A lone tryptophan, set in a helix with basic side chains nearby, marked one end of the site on our target, a ParB/RepB/Spo0J family partition protein from an unclassified Streptomyces. Every structure and binding verdict here came from computation, and none from experiment.

The target's sequence was: MVIDGHRRLAAAIAADLDELRINVNDALATTAAAIIESPLIADVHRVDVAPLDQANALQELVSVHGSQGKVAKRLDKTPAWVSQRLALLELTPDLQEKVESGELRVEPARRIGRMTKTEQADAAKKVIEAPRTARQRG

The starting minibinder, 63 residues long, was: DSVKFFRVRVRGKSGREYNLLFMINEDSNKASAIDLDTKEVYSGDVRYDPDDGVYIVTFRPVQ

Each design added mutations to the best binder so far, which I'll call the parent sequence. Residues belong to the binder unless I assign them to the target.

We began with V3E+V57S. V3, in the opening loop, rested against target K77 and W81, while V57, in the fifth strand, paired its backbone with target L20. This design was expected to be a weaker binder. E3 added a salt bridge to target K77 and S57 kept the pairing, but D1 let go of the tryptophan and S2 lost its hydrogen bond to the lysine. Those losses may have outweighed the new bridge.

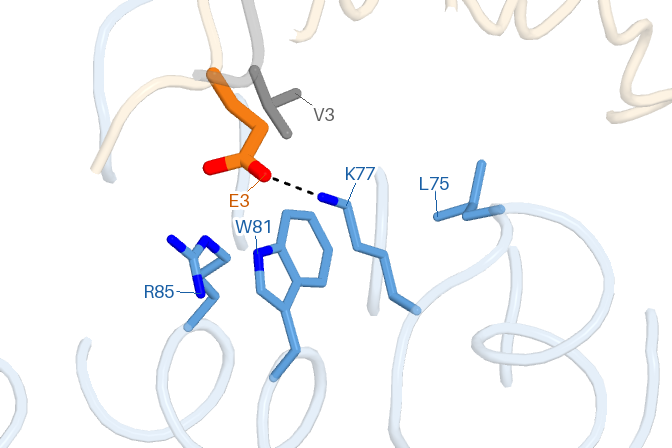
Here is V3E, with the old side chain gray, the new one orange, and target K77, W81 and R85 blue. Only one of the repeated predictions is pictured each time, with dashes for its possible hydrogen bonds; only those that persist from model to model count as bonds in the text.

Next came S28D+Y55F. Loop residue S28 touched target D76, and Y55 paired its backbone with target I22 while leaning on target V24. The result was expected to be a far weaker binder, and it could not be placed reliably on the target. Repulsion between the new aspartate and target D76 was a plausible cause.

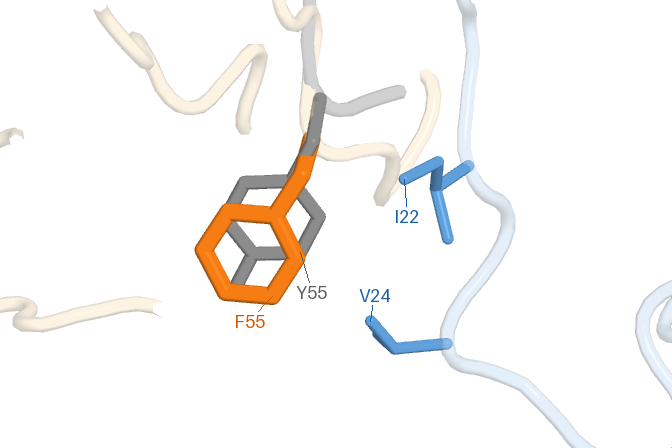
Y55F is shown beside target I22 and V24.

Y55F returned in V8F+Y55F, where V8, in the first strand, had only grazed target I36. Predicted binding stayed about the same. F8 reached target I22 and V44, and F55 kept the tyrosine's contacts, though F6 left target I22 and R7 lost its salt bridge to target D53. The tyrosine's hydroxyl thus looked dispensable, which cast suspicion on S28D in the previous design.

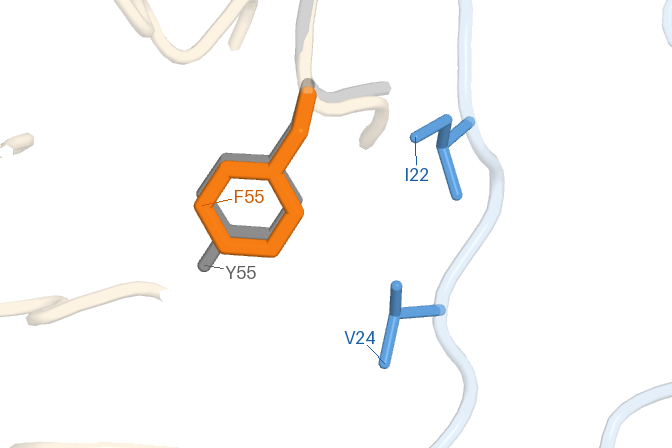
This view shows Y55F with target I22 and V24.

D1S+F59L altered both ends of the chain. D1 formed salt bridges with target K77 and R85 and hydrogen-bonded to target W81. F59 lay against target A14, L17 and L20, its backbone bonded to target D18. Expected binding hardly moved. S1 held only a backbone hydrogen bond to target K77, and L59 touched only target L20, while V62 found target H65. Apparently neither original side chain was essential.

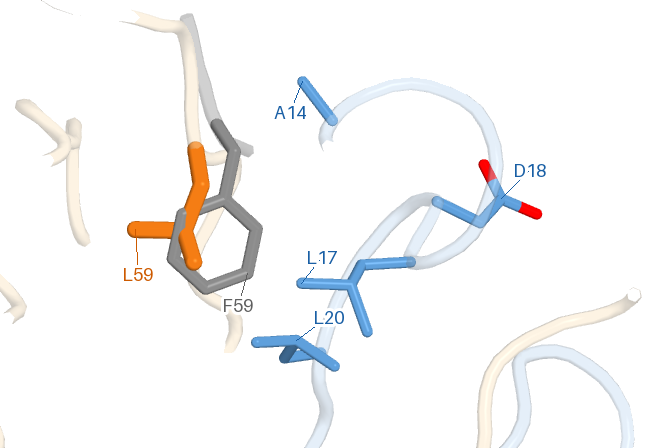
F59L appears among target A14, L17, D18 and L20.

In R9L+K30W, the first-strand arginine had no lasting partner, and the third-strand lysine merely brushed target R74. A weaker binder was expected from this pair. W30 settled against that target arginine, but D1 lost target W81 and F5 lost target L58, so a local gain may have cost a better fit elsewhere.

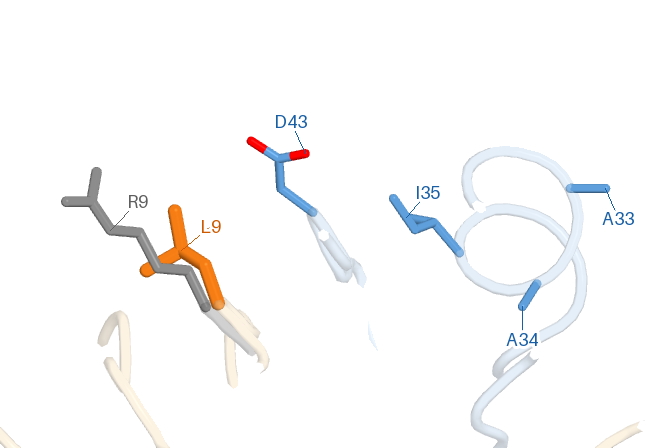
R9L is drawn with target A33, A34, I35 and D43.

R7P+K13N replaced two positive charges. R7 formed a salt bridge with target D53, and K13, in a loop, formed one with target D18 while its backbone bonded to target D16. The design was expected to bind about as well as the parent sequence. P7 only skimmed the target, and N13 kept the backbone bonds and added a hydrogen bond to the backbone of target D16. Both bridges vanished, suggesting that they contributed little.

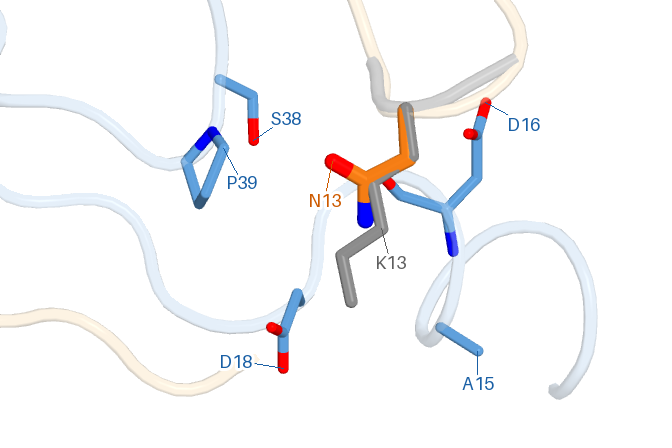
K13N is shown with target A15, D16 and D18.

Then came F5K+M23I+N25D. F5 nestled among target V49, Q54, L58 and W81. On the second strand, M23 touched target A57 and L61, and N25 hydrogen-bonded to the backbone of target L75. This was expected to be a much weaker binder, and no trustworthy complex emerged. Burying lysine in a greasy pocket could have been responsible, but so could the branched isoleucine, or aspartate's inability to donate a hydrogen bond.

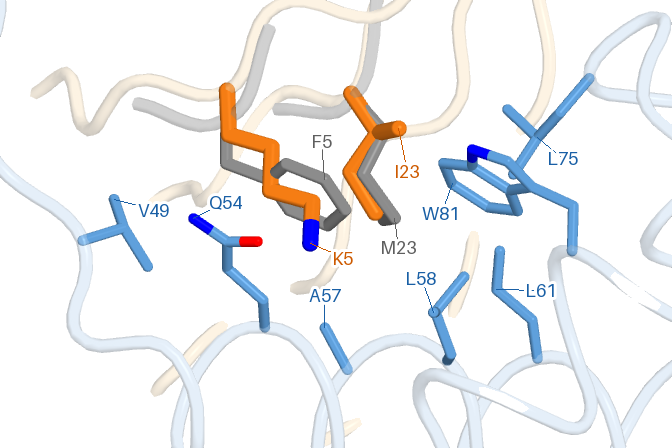
F5K and M23I, laid onto the earlier design's pose, appear with target V49, A57, L58, L61 and W81.

In E17I+V54T+I56V, E17 had no regular contact, while on the fifth strand V54 touched target R21, I22 and N23, and I56 touched target E19 and R21. The prediction was essentially unchanged. I17 stayed unengaged, T54 hydrogen-bonded to target R21, and V56 kept the same neighbours. The fifth-strand replacements were both beta-branched, which probably preserved that strand's shape.

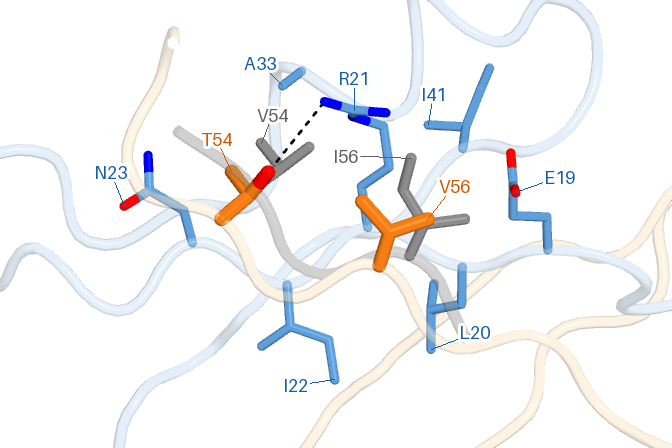
V54T and I56V are drawn with target E19 through N23.

R11Y+K13H+L21G followed. R11 lacked a steady partner, K13 engaged target D16 and D18, and L21, in the second strand, sat against target A57. The expectation was a far weaker binder, with no dependable bound arrangement. Because position 13 had already tolerated asparagine, glycine was a reasonable suspect: it removes hydrophobic bulk and tends to destabilize strands. It was never tested alone, however.

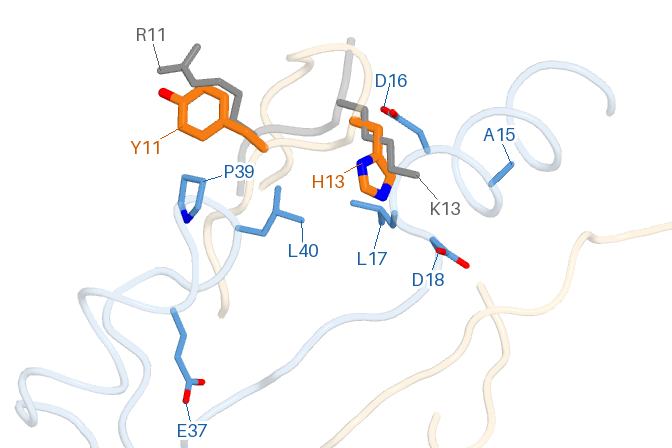
K13H and R11Y appear with target D16, D18, E37 and P39.

What about N25Y+S32W? N25 bonded to the backbone of target L75, and S32, in the third strand, touched target L61. Together the mutations were expected to give a much weaker binder. Its position on the target was uncertain, so crowding by the large rings and loss of the asparagine's bond remained only possibilities.

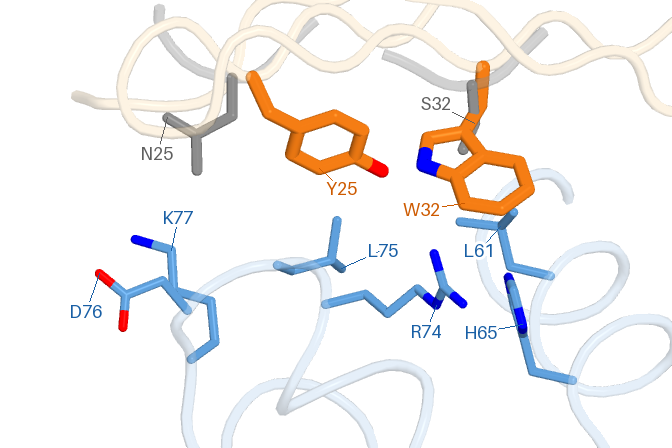
N25Y and S32W are shown with target L61, H65, R74 and L75.

D1E+P61V lengthened the acid that held target K77, W81 and R85, and replaced a fifth-strand proline lying on target A10 and A11. This design was expected to be a weaker binder, leaving the starting binder still the parent sequence. E1 retained only target R85, and V61 only target A11. Thinner contact at either end might have explained it, although serine had been tolerated at position 1.

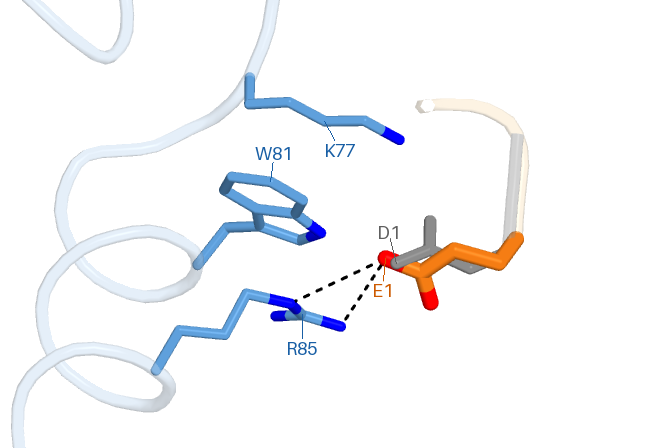
D1E is seen beside target K77, W81 and R85.

V54T+V57A changed the valine on target R21, I22 and N23, and the valine paired with target L20. It was expected to be a stronger binder and became the parent sequence. T54 touched just target N23, while the A57 backbone bonded to both target E19 and L20. T58 and V62 gained contacts, though F59 loosened its hold. Since V54T had appeared in a neutral design, the small alanine may have helped by letting the strands pair more closely, but neither mutation was isolated.

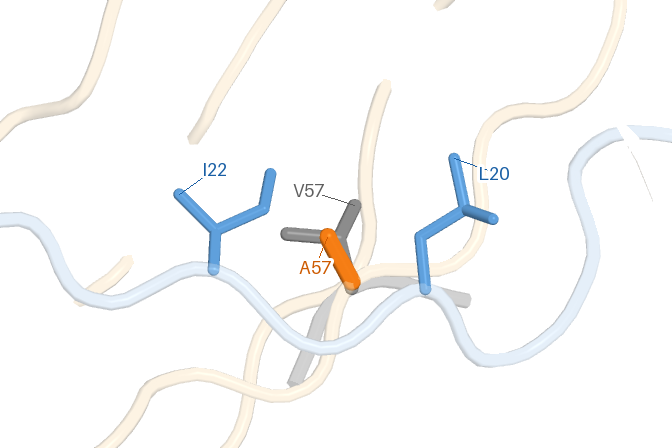
V57A is drawn with target L20 and I22.

On that background came D1F+D49S+F59Y. D1 still held target K77, W81 and R85, fourth-strand D49 formed a salt bridge with target R21, and F59 now only grazed target A14 and L17. The combination was expected to be a weaker binder. Y59 reached target L17 and L20, but F1 made just a backbone bond to target K77, and S49 scarcely met target R21. Losing the D49 bridge was one plausible reason.

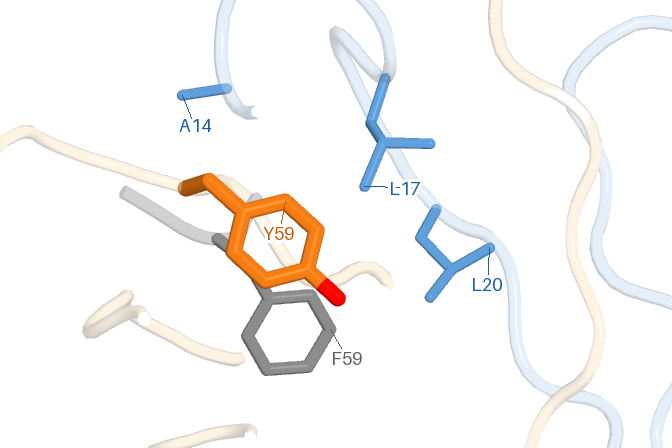
F59Y appears with target A14, L17 and L20.

D1S+I34V+F59L revisited an earlier pair, with D1 and F59 placed as just described, and added a third-strand mutation where I34 touched target A57 and E60. A stronger binder was expected, and all three mutations were carried forward. S1 made a backbone bond to target K77, V34 additionally reached target L61, and L59 both touched target L17 and paired with its backbone. The pair's earlier neutrality hinted that the shorter valine fitted the helix better, although the parent sequence had changed and leucine might now have suited it too.

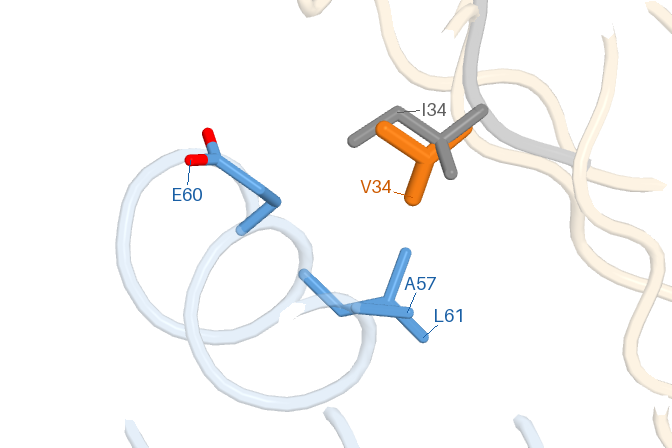
I34V is shown with target A57, E60 and L61.

In V10T+S32E, first-strand V10 touched target L20 and P39, and S32 touched target L61. This design was expected to be a stronger binder, and it took over as the parent sequence. T10 kept only target L20. E32 stretched along target L61, R74 and L75, hydrogen-bonded to target H65 and formed a salt bridge with target R74, while S43 also bonded to the histidine. Glutamate's flexible stem and charged tip seemed well matched to this mixed patch, though T10's share could not be separated.

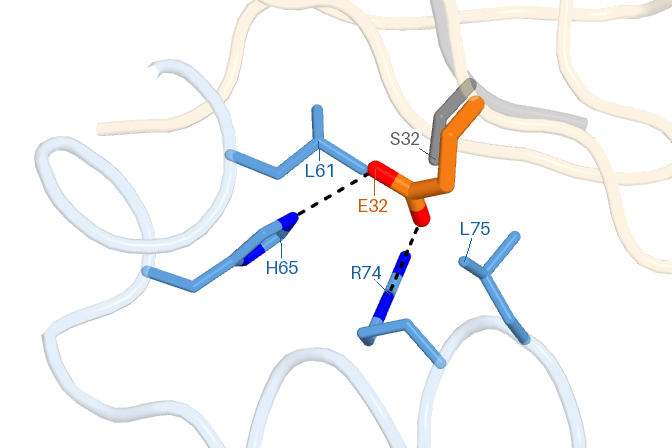
S32E is drawn among target L61, H65, R74 and L75.

R16V+M23W altered the second strand, where R16 leaned on target I13 and M23 on target A57 and L61. It was expected to be a far weaker binder and was dropped. V16 only brushed target D16. W23 added target L58 and L75 to its neighbours, yet S1 and V3 lost their hold around target K77 and W81, and D27 came close to the like-charged target D76. The bulky ring may have levered the binder out of position.

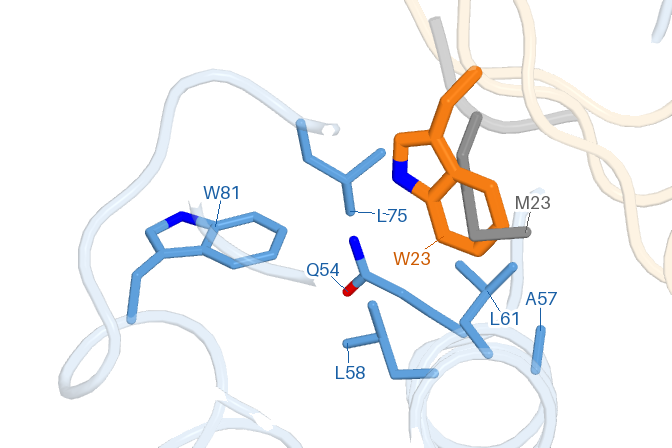
M23W appears with target A57, L58, L61, L75 and W81.

The best design overall therefore carried D1S+V10T+S32E+I34V+V54T+V57A+F59L, and was expected to be a far stronger binder than the start, with a confidently modelled interface.

Its sequence was: SSVKFFRVRTRGKSGREYNLLFMINEDSNKAEAVDLDTKEVYSGDVRYDPDDGTYIATLRPVQ

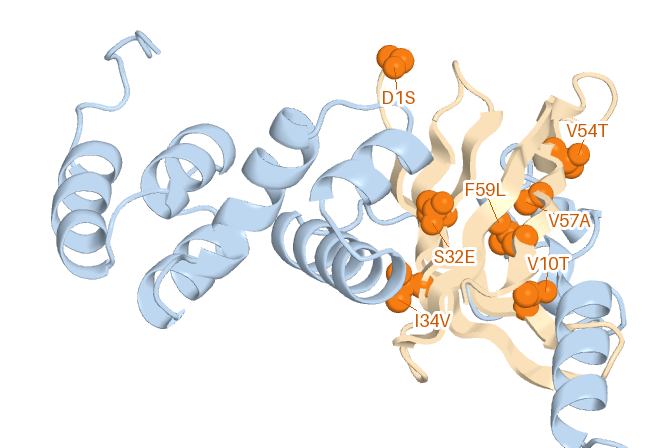
The whole final complex shows the target in pale blue, the binder in pale orange, and the side chains that differ from the start as orange spheres.

So what did this target want? Along its exposed strand, the predictions favored backbone pairing through binder positions 53 to 59, with threonine at 54, an aromatic ring at 55, a small alanine at 57 and leucine at 59. Acids at 49 and 52 faced target R21. Against the helices, they favored hydrophobic F5, L21, M23 and V34, a hydrogen-bond donor at 25, and glutamate at 32 reaching target H65 and R74. The salt bridges from positions 1, 7 and 13 seemed optional.

The things to avoid were all inferred from combined mutations: charge at 5, acids at 25 or 28, glycine at 21, and bulky rings at 23, 25 or 32. In these predictions, a side chain that fitted its patch without disturbing the neighbouring contacts appeared to matter more than one that simply touched more of the target.